Antibody recognition of a Tannerellaceae monooxygenase

The binder, an antibody Fv, covers a largely helical surface near the target's C-terminus, where charged side chains lie among small and nonpolar ones beside a loop and a strand. The target is an antibiotic biosynthesis monooxygenase from Tannerellaceae, or possibly one domain of it.

Target sequence: MTSCNGNAQPAEQTETKEAPAPKKEKKTIVCRAVVKDGQQAAFTEVAHKLVEATRQEPGNVSYNLYQSPFDSTMFIFYEEYKDEAAFNAHANSEHFKAFSSAIPDMLAEELNIEQF

Starting binder: VH: QVQLVQSGAEVKKPGASVKVSCKASGYKFTGYDINWVRQAPGQGLEWIGVINIKLGLTWLDQKFKDRVTITVDKSTSTAYMELSSLRSEDTAVYYCARLDIKPYAMDYWGQGTLVTVSS VL: EIVLTQSPATLSLSPGERATLSCRASESLDALGFTFMNWFQQKPGQPPKLLIHAGSKLHSGVPSRFSGSGSGTDFTLTISSLEPEDFAVYFCQQDKSDSLTFGGGTKVEIK

Predicted starting complex, target first:
């Protein structure tokens, strides 16, 4: 299982071998996480480090984490990158890898990742 | 059981290309990255690159970026690595390996494909 | 590029002896509370086999005589009492950077 910035995207567009849309277009990611009850603080701690490090990437436009006010186990990352290459660099960063390694035991279900 | 089965040995001339296949079974193919690693005879291990299969994103070691193409065919659960402009120093066993995120490590490897480049 | 330097290159020991293998990284392999160091065993004609991940965590199915320790730049693989099947080459490997690298290997051979 990969993190919300990795390869776990069950609602992704039609699978093809073709290259995605033009590489210079802004890349927007919405990653939804549901954590195990009692893991919200641990998840937020590691996620906060990821947010801070990601915002320092030259290709990151924005990176924000939100928690549902009605269900504290539900979180959304809203992420914007200058282009696909910038997102790929994020996905190969040490802070992304560290986050990805920390979270699997905290998650109640697989991450839902949507690309726009 | 998780299994990665690679294509057979290849003998090539300098300047040619080789395409090695890696057929995965026993797990959700799109849920894991595939890495390629090579080992020259009697030498250590050298990482070539990785493909994030779900997203179709590749990352290559800089020394290979102009000569290697990594692709997948999701319908056959098969990854491919193509190395072009072969030189004698490309003689090696080429491995594919699955990368898991827990453990964050290459946990299952193919049996290896010997590529021999000679004139 | 993170360079991994293994020592010794060859370790000649008898069954039942303790093996201590060193790996040094050119920069810290710790990031955000995680250690990006793995250890592999390789026997002739076989692919590498994962032994240790995250610096010290034993991979599923690996005998408890194997252990990994260390942090930052200095790492050790220990085999507490060598079995005949443990005579092999051992590689350290890092995946912290965007270009994964391996150490040169330590060959553990029978004295």
């Amino acid at each position: 299982m990969t993190s919300c910035n990795g390869n776990a995207q069950p609602a992704e567009q039609t699978e093809t071998k073709e290259a995605p849309a033009p590489k210079k277009e802004k890349k927007t990611i919405v990653c939804r996480a549901v954590v195990k009850d009692g893991q919200q603080a641990a998840f937020t701690e590691v996620a906060h480090k990821l947010v801070e490090a990601t915002r320092q990437e030259p290709g990151n436009v924005s990176y924000n984490l939100y928690q549902s006010p009605f269900d504290s186990t539900m979180f959304i990352f809203y992420e914007e990158y200058k282009d696909e290459a910038a997102f790929n660099a994020h996905a190969n960063s040490e802070h992304f890898k560290a986050f990805s390694s920390a979270i699997p035991d905290m998650l109640a279900e697989e991450l839902n990742i949507e690309q726009f | 059981q998780v299994q990665l089965v690679q294509s057979g040995a290849e003998v090539k001339k300098p300047g040619a290309s080789v395409k090695v296949s890696c057929k995965a079974s026993g797990y959700k193919f799109t849920g894991y990255d595939i890495n390629w690693v090579r080992q020259a005879p009697g030498q250590g291990l050298e990482w070539i690159g990785v493909i994030n299969i779900k997203l179709g994103l590749t990352w290559l070691d800089q020394k290979f970026k102009d000569r290697v193409t990594i692709t997948v065919d999701k319908s056959t659960s098969t990854a491919y690595m193509e190395l072009s402009s072969l030189r004698s120093e490309d003689t090696a066993v080429y491995y594919c390996a699955r990368l898991d995120i827990k453990p964050y490590a290459m946990d299952y490897w193919g049996q290896g494909t010997l590529v021999t480049v000679s004139s | 590029e993170i360079v991994l330097t293994q020592s010794p290159a060859t370790l000649s020991l008898s069954p039942g002896e303790r093996a201590t293998l060193s790996c040094r990284a050119s920069e810290s392999l710790d990031a955000l509370g995680f250690t990006f160091m793995n250890w592999f065993q390789q026997k002739p004609g076989q692919p590498p086999k994962l032994l240790i991940h995250a610096g010290s965590k034993l991979h599923s199915g690996v005998p408890s005589r194997f252990s990994g320790s260390g942090s930052g730049t200095d790492f050790t693989l220990t085999i507490s009492s060598l079995e005949p099947e443990d005579f092999a080459v051992y590689f350290c490997q890092q995946d912290k950077s965007d270009s994964l690298t391996f150490g040169g290997g330590t060959k553990v051979e029978i004295k």

All structures and binding effects here are computed, not measured, and may be mistaken. Numbering runs sequentially along each chain. Each mutant is made from, and compared with, the baseline, the best design so far.

1. Light-chain p.Leu32Val + p.Phe34His is predicted to destabilize the complex severely. In the baseline, these CDR-L1 residues cover a target helix, Leu32 touching His95 and Ala98 as well as Lys49, and Phe34 touching Ala98 and Ser101. The mutant cannot be placed reliably. Reduced nonpolar coverage is a plausible cause, though the substitutions cannot be judged separately.

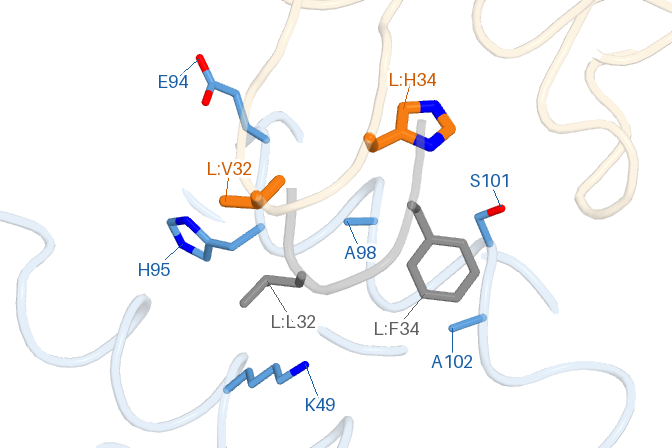
Light-chain p.Leu32Val + p.Phe34His near target His95, Ala98 and Ser101, with old side chains gray, new ones orange and target residues blue. In every panel, a dashed line is a polar contact in that particular model; the text follows the consensus of the predictions, so the two can differ.

2. With light-chain p.Phe36Leu, predicted affinity is lower. The CDR-L1 phenylalanine rests against target Lys97 and Ala98, whereas leucine reaches only Lys97. The binder shifts, gaining a contact with target Glu94 but losing others, including the backbone hydrogen bond from heavy-chain Thr58 to target Asn88. The ring may help seat the whole antibody.

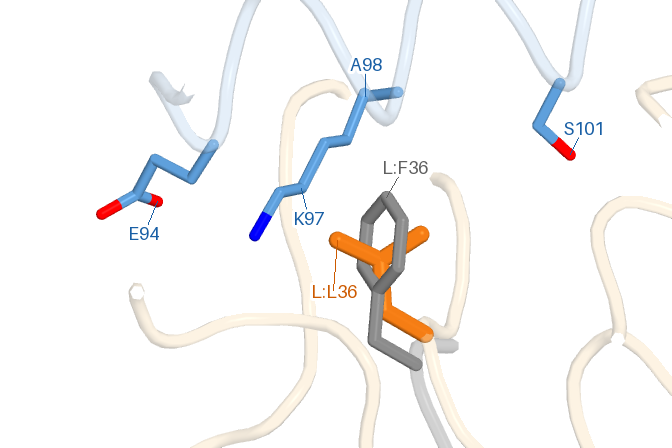
Light-chain p.Phe36Leu with target Glu94, Lys97, Ala98 and Ser101.

3. Light-chain p.Ser97Asn also lowers predicted affinity. This CDR-L3 position keeps its backbone hydrogen bond to target Lys97, but the pose moves. Heavy-chain Thr58 loses its bond to target Asn88, and light-chain Leu32 leaves target Ala98, despite new contacts elsewhere. A larger side chain may be awkward here.

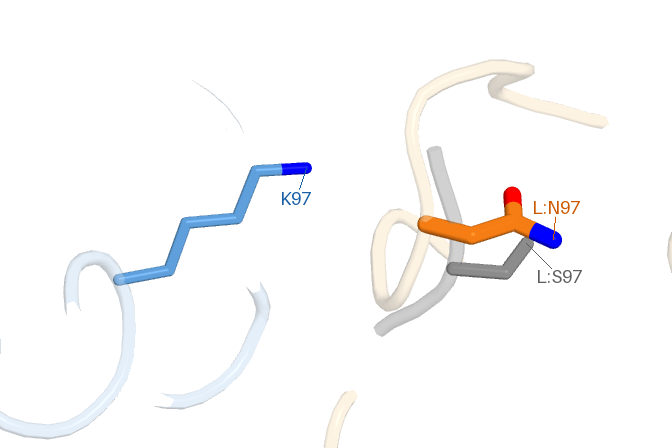
Light-chain p.Ser97Asn beside target Lys97.

4. For heavy-chain p.Lys54Asn, predicted affinity is far lower. The lysine, in CDR-H2, lies against target Asn7, and the mutant has no dependable pose. Its length or charge may matter, but that modest contact does not explain so large an effect.

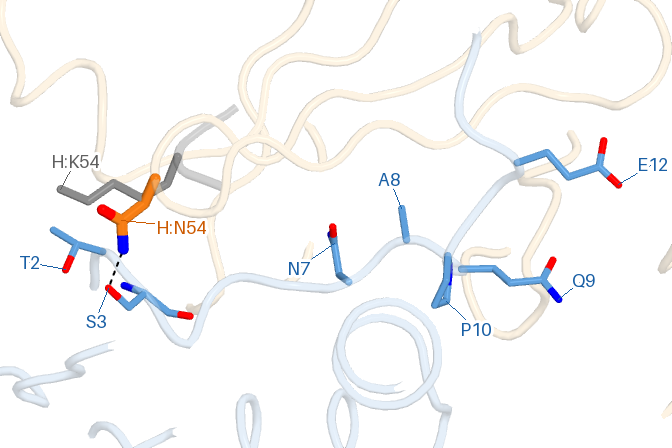
Heavy-chain p.Lys54Asn near target Asn7, Ala8 and Gln9.

5. Light-chain p.Asp95Trp is predicted to stabilize the complex and becomes the baseline. Aspartate in this CDR-L3 position makes a backbone hydrogen bond to target Lys97; tryptophan keeps it and also packs against that lysine. An indole ring suits the hydrocarbon stem of lysine, which may explain the gain. As the binder shifts, light-chain Phe36 leaves target Lys97 and Ala98, and both it and light-chain Leu32 now meet target Glu94.

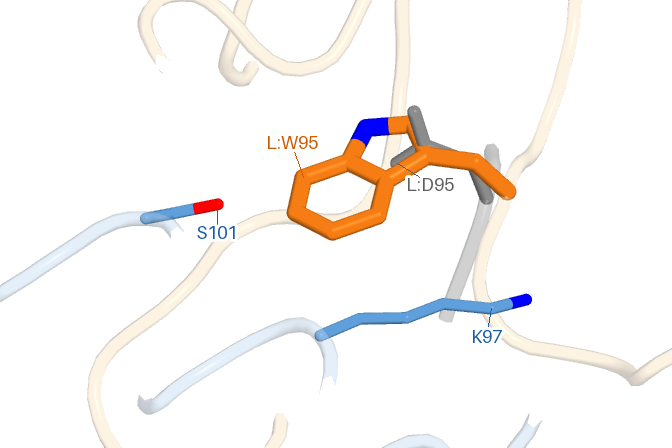
Light-chain p.Asp95Trp with target Lys97 and Ser101.

6. Heavy-chain p.Lys54Tyr + p.Leu57Asp sharply lowers predicted affinity. In the baseline, Lys54 now only grazes target Glu110, while its CDR-H2 neighbor Leu57 sits against target Glu84, Phe87 and Asn88. No reliable pose emerges. Aspartate would put negative charge beside a glutamate and an aromatic ring, but losing Lys54 could be enough by itself.

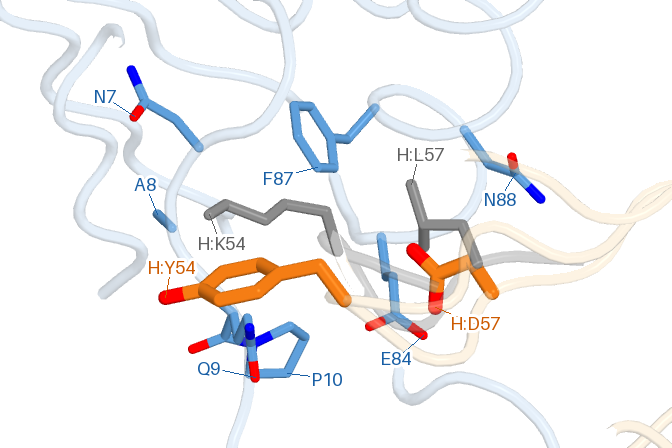
Heavy-chain p.Lys54Tyr + p.Leu57Asp, laid onto the baseline pose, near target Asn7, Glu84, Phe87 and Asn88.

7. Combining heavy-chain p.Lys54Ser + light-chain p.Phe36Ser is predicted to destabilize the complex greatly. Small polar groups replace the lysine near target Glu110 and the ring against target Glu94, and the binder's position becomes uncertain. Both sites have already proved sensitive alone, so either could be responsible.

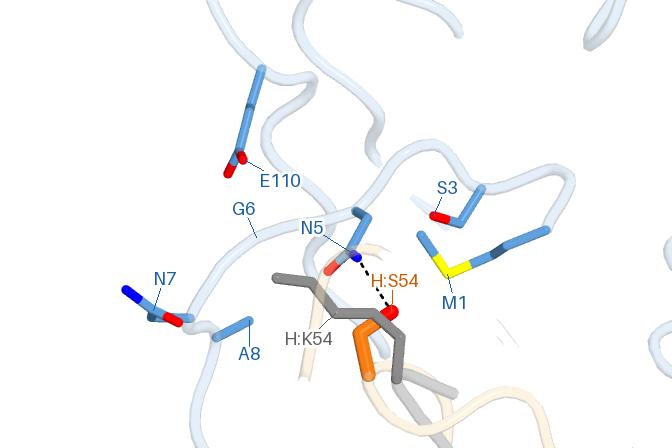
Heavy-chain p.Lys54Ser near target Asn7 and Glu110.

8. Predicted affinity falls steeply with light-chain p.Asp98Tyr. The CDR-L3 aspartate just brushes target Asn92 and Lys97, while tyrosine packs against target Met1 and Asn92. The pose shifts, and heavy-chain Lys102 gains packing with target Asp105. These added contacts do not account for the decline.

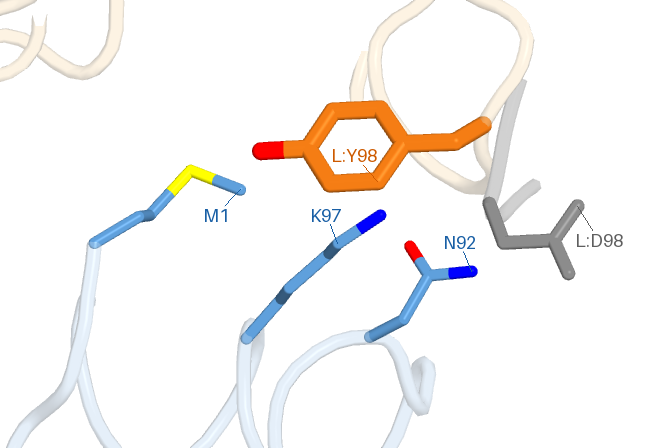
Light-chain p.Asp98Tyr with target Met1, Asn92 and Lys97.

9. Heavy-chain p.Leu57Arg + p.Tyr104Val gives much lower predicted affinity. Arginine introduces charge where leucine meets target Glu84, Phe87 and Asn88, and valine removes the CDR-H3 ring lying against target Lys97. The mutant finds no convincing pose. Any attraction between arginine and Glu84 seems insufficient to offset the combined changes.

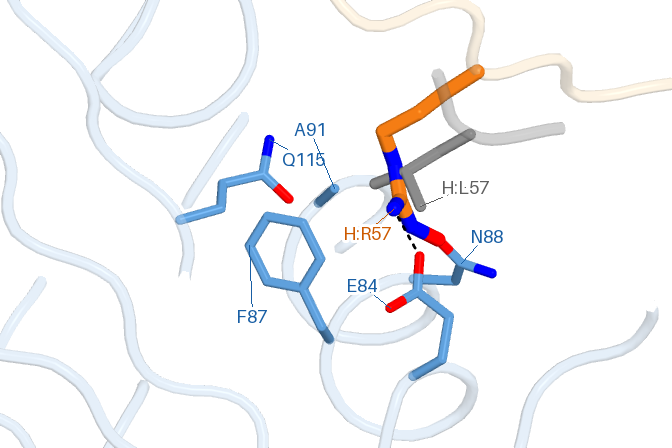
Heavy-chain p.Leu57Arg near target Glu84, Phe87 and Asn88.

10. A large predicted destabilization follows heavy-chain p.Leu57Phe + p.Lys102Thr. Phenylalanine keeps position 57 nonpolar but is bulkier. In CDR-H3, threonine cannot reproduce the salt bridge from Lys102 to target Asp105 and has less reach toward target Pro104. With no trustworthy pose, crowding and lost charge pairing both remain possible causes.

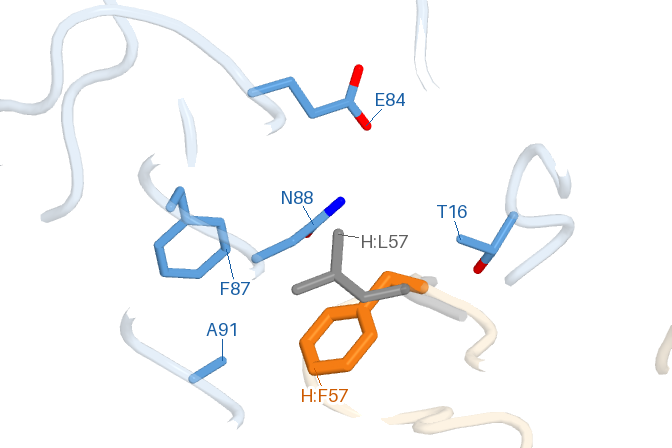
Heavy-chain p.Leu57Phe near target Glu84, Phe87, Asn88 and Ala91.

11. Heavy-chain p.Ile101Arg + light-chain p.Phe34Trp raises predicted affinity, and both substitutions are carried forward. In CDR-H3, arginine retains isoleucine's backbone hydrogen bond to target Ser101, adds a hydrogen bond to target Ser100 and touches target Met1. Tryptophan preserves phenylalanine's packing on target Ala98, Ser101 and Ala102 while hydrogen bonding to the Ala98 backbone, presumably through its ring NH. The pose also adjusts, and neither substitution can take sole credit.

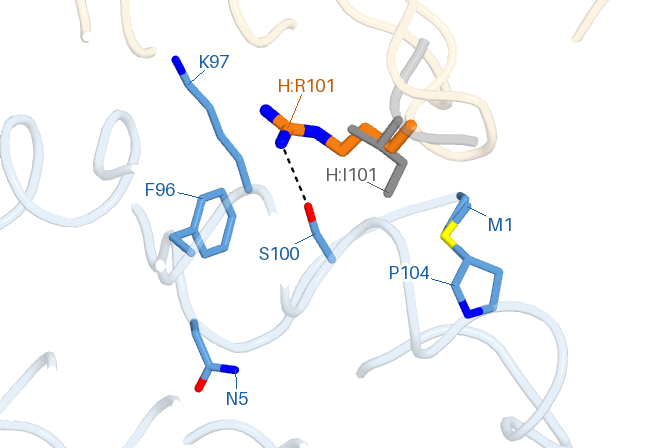
Heavy-chain p.Ile101Arg with target Met1, Lys97, Ser100 and Pro104.

12. On this baseline, light-chain p.Phe36Leu is predicted to destabilize the complex strongly. Leucine keeps the ring's contact with target Glu94 and adds Ala98, but the binder moves. Although contacts form elsewhere, heavy-chain Lys28 loses its salt bridge to target Glu110, and heavy-chain Lys54 loses the hydrogen bond it now makes to the target Leu111 backbone. Again, the ring seems to matter for overall orientation.

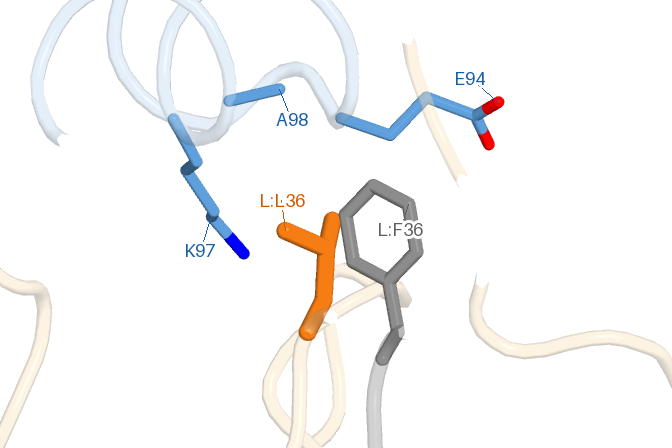
Light-chain p.Phe36Leu with target Glu94, Lys97 and Ala98.

13. Predicted affinity is higher with heavy-chain p.Arg101Tyr, which becomes the baseline. Tyrosine packs against target Ser100 instead of hydrogen bonding to it, gives up target Met1 and keeps the backbone bond to target Ser101, in a shifted pose. Arginine's charge thus appears dispensable, and a neutral ring may fit this helix better.

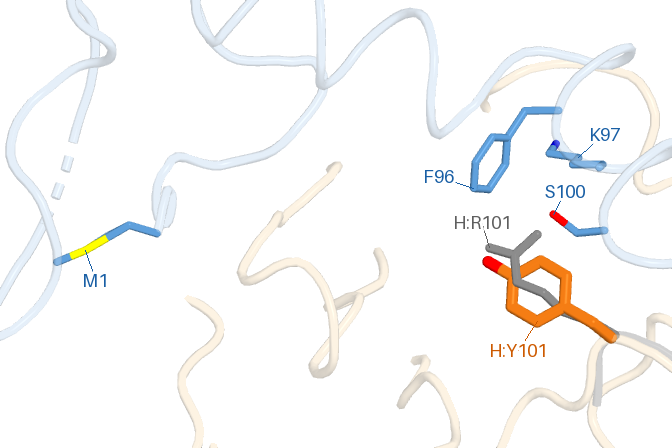
Heavy-chain p.Arg101Tyr with target Met1, Phe96, Lys97 and Ser100.

14. Light-chain p.Lys96Tyr + p.Ser97Thr lowers predicted affinity drastically. In the baseline CDR-L3, Lys96 packs and forms a salt bridge with target Glu94, and Ser97 makes its backbone bond to target Lys97. The mutant's placement is unresolved. Losing the charge pair, adding a branched side chain next door, or both may be the cause.

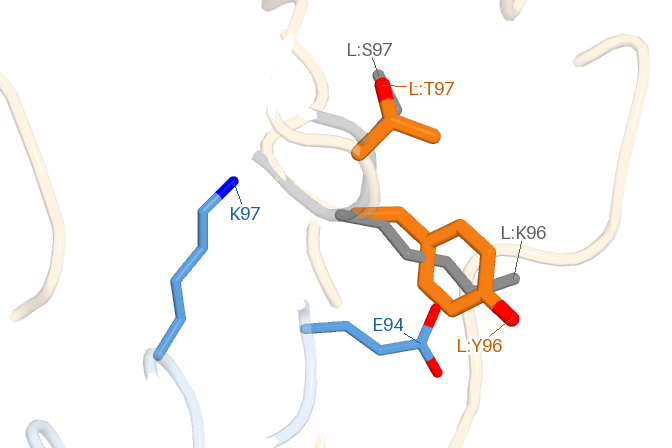
Light-chain p.Lys96Tyr + p.Ser97Thr, laid onto the baseline pose, with target Glu94 and Lys97.

15. Light-chain p.Ser97Gly + p.Asp98Tyr is predicted to stabilize the complex and is retained. Glycine keeps the backbone bond to target Lys97. In a shifted pose, tyrosine replaces aspartate's glancing contacts with packing on target Ala89, Asn92 and Ser93 and a hydrogen bond to the Ala89 backbone. Glycine may let the loop seat a ring that fared poorly in mutant 8, although the baseline has also changed since then.

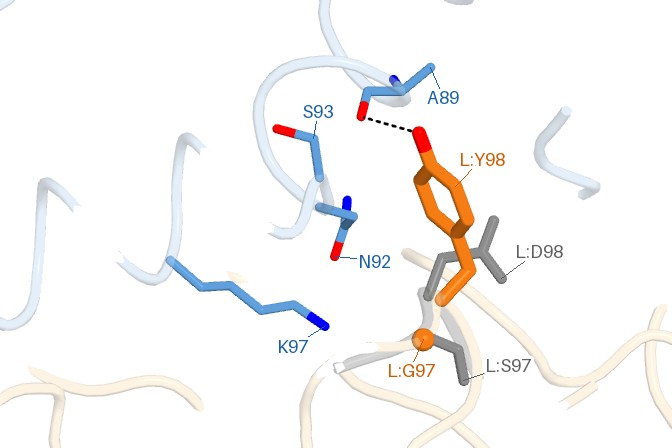
Light-chain p.Ser97Gly + p.Asp98Tyr with target Ala89, Asn92, Ser93 and Lys97.

Mutant 15 is the best design overall, with a confidently modelled interface and far higher predicted affinity than the starting binder. It carries heavy-chain p.Ile101Tyr and light-chain p.Phe34Trp + p.Asp95Trp + p.Ser97Gly + p.Asp98Tyr.

Final binder: VH: QVQLVQSGAEVKKPGASVKVSCKASGYKFTGYDINWVRQAPGQGLEWIGVINIKLGLTWLDQKFKDRVTITVDKSTSTAYMELSSLRSEDTAVYYCARLDYKPYAMDYWGQGTLVTVSS VL: EIVLTQSPATLSLSPGERATLSCRASESLDALGWTFMNWFQQKPGQPPKLLIHAGSKLHSGVPSRFSGSGSGTDFTLTISSLEPEDFAVYFCQQWKGYSLTFGGGTKVEIK

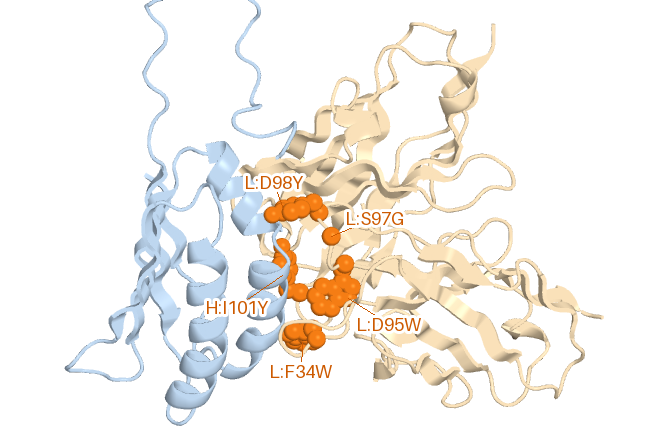
The final complex, with the target pale blue, the binder pale orange and side chains that differ from the start as orange spheres.

For this target, the predictions favor aromatic side chains along the helical surface: light-chain Trp95 against target Lys97, heavy-chain Tyr101 against target Ser100, and light-chain Phe36 against target Glu94. Light-chain Trp34 over target Ala98, and light-chain Tyr98 accompanied by Gly97, add hydrogen bonds to the target backbone, though each gains only as part of a pair.

The predictions also favor keeping heavy-chain Lys54 near target Leu111, and the salt bridges from heavy-chain Lys28, heavy-chain Lys102 and light-chain Lys96 to target Glu110, Asp105 and Glu94, respectively. Heavy-chain Leu57 and Tyr104 and light-chain Leu32 supply packing that seems worth preserving, although neither they nor the salt-bridging lysines are changed in isolation. The changes to avoid are replacing heavy-chain Lys54, shrinking light-chain Phe36, enlarging light-chain residue 97, and introducing light-chain Tyr98 without the neighboring glycine.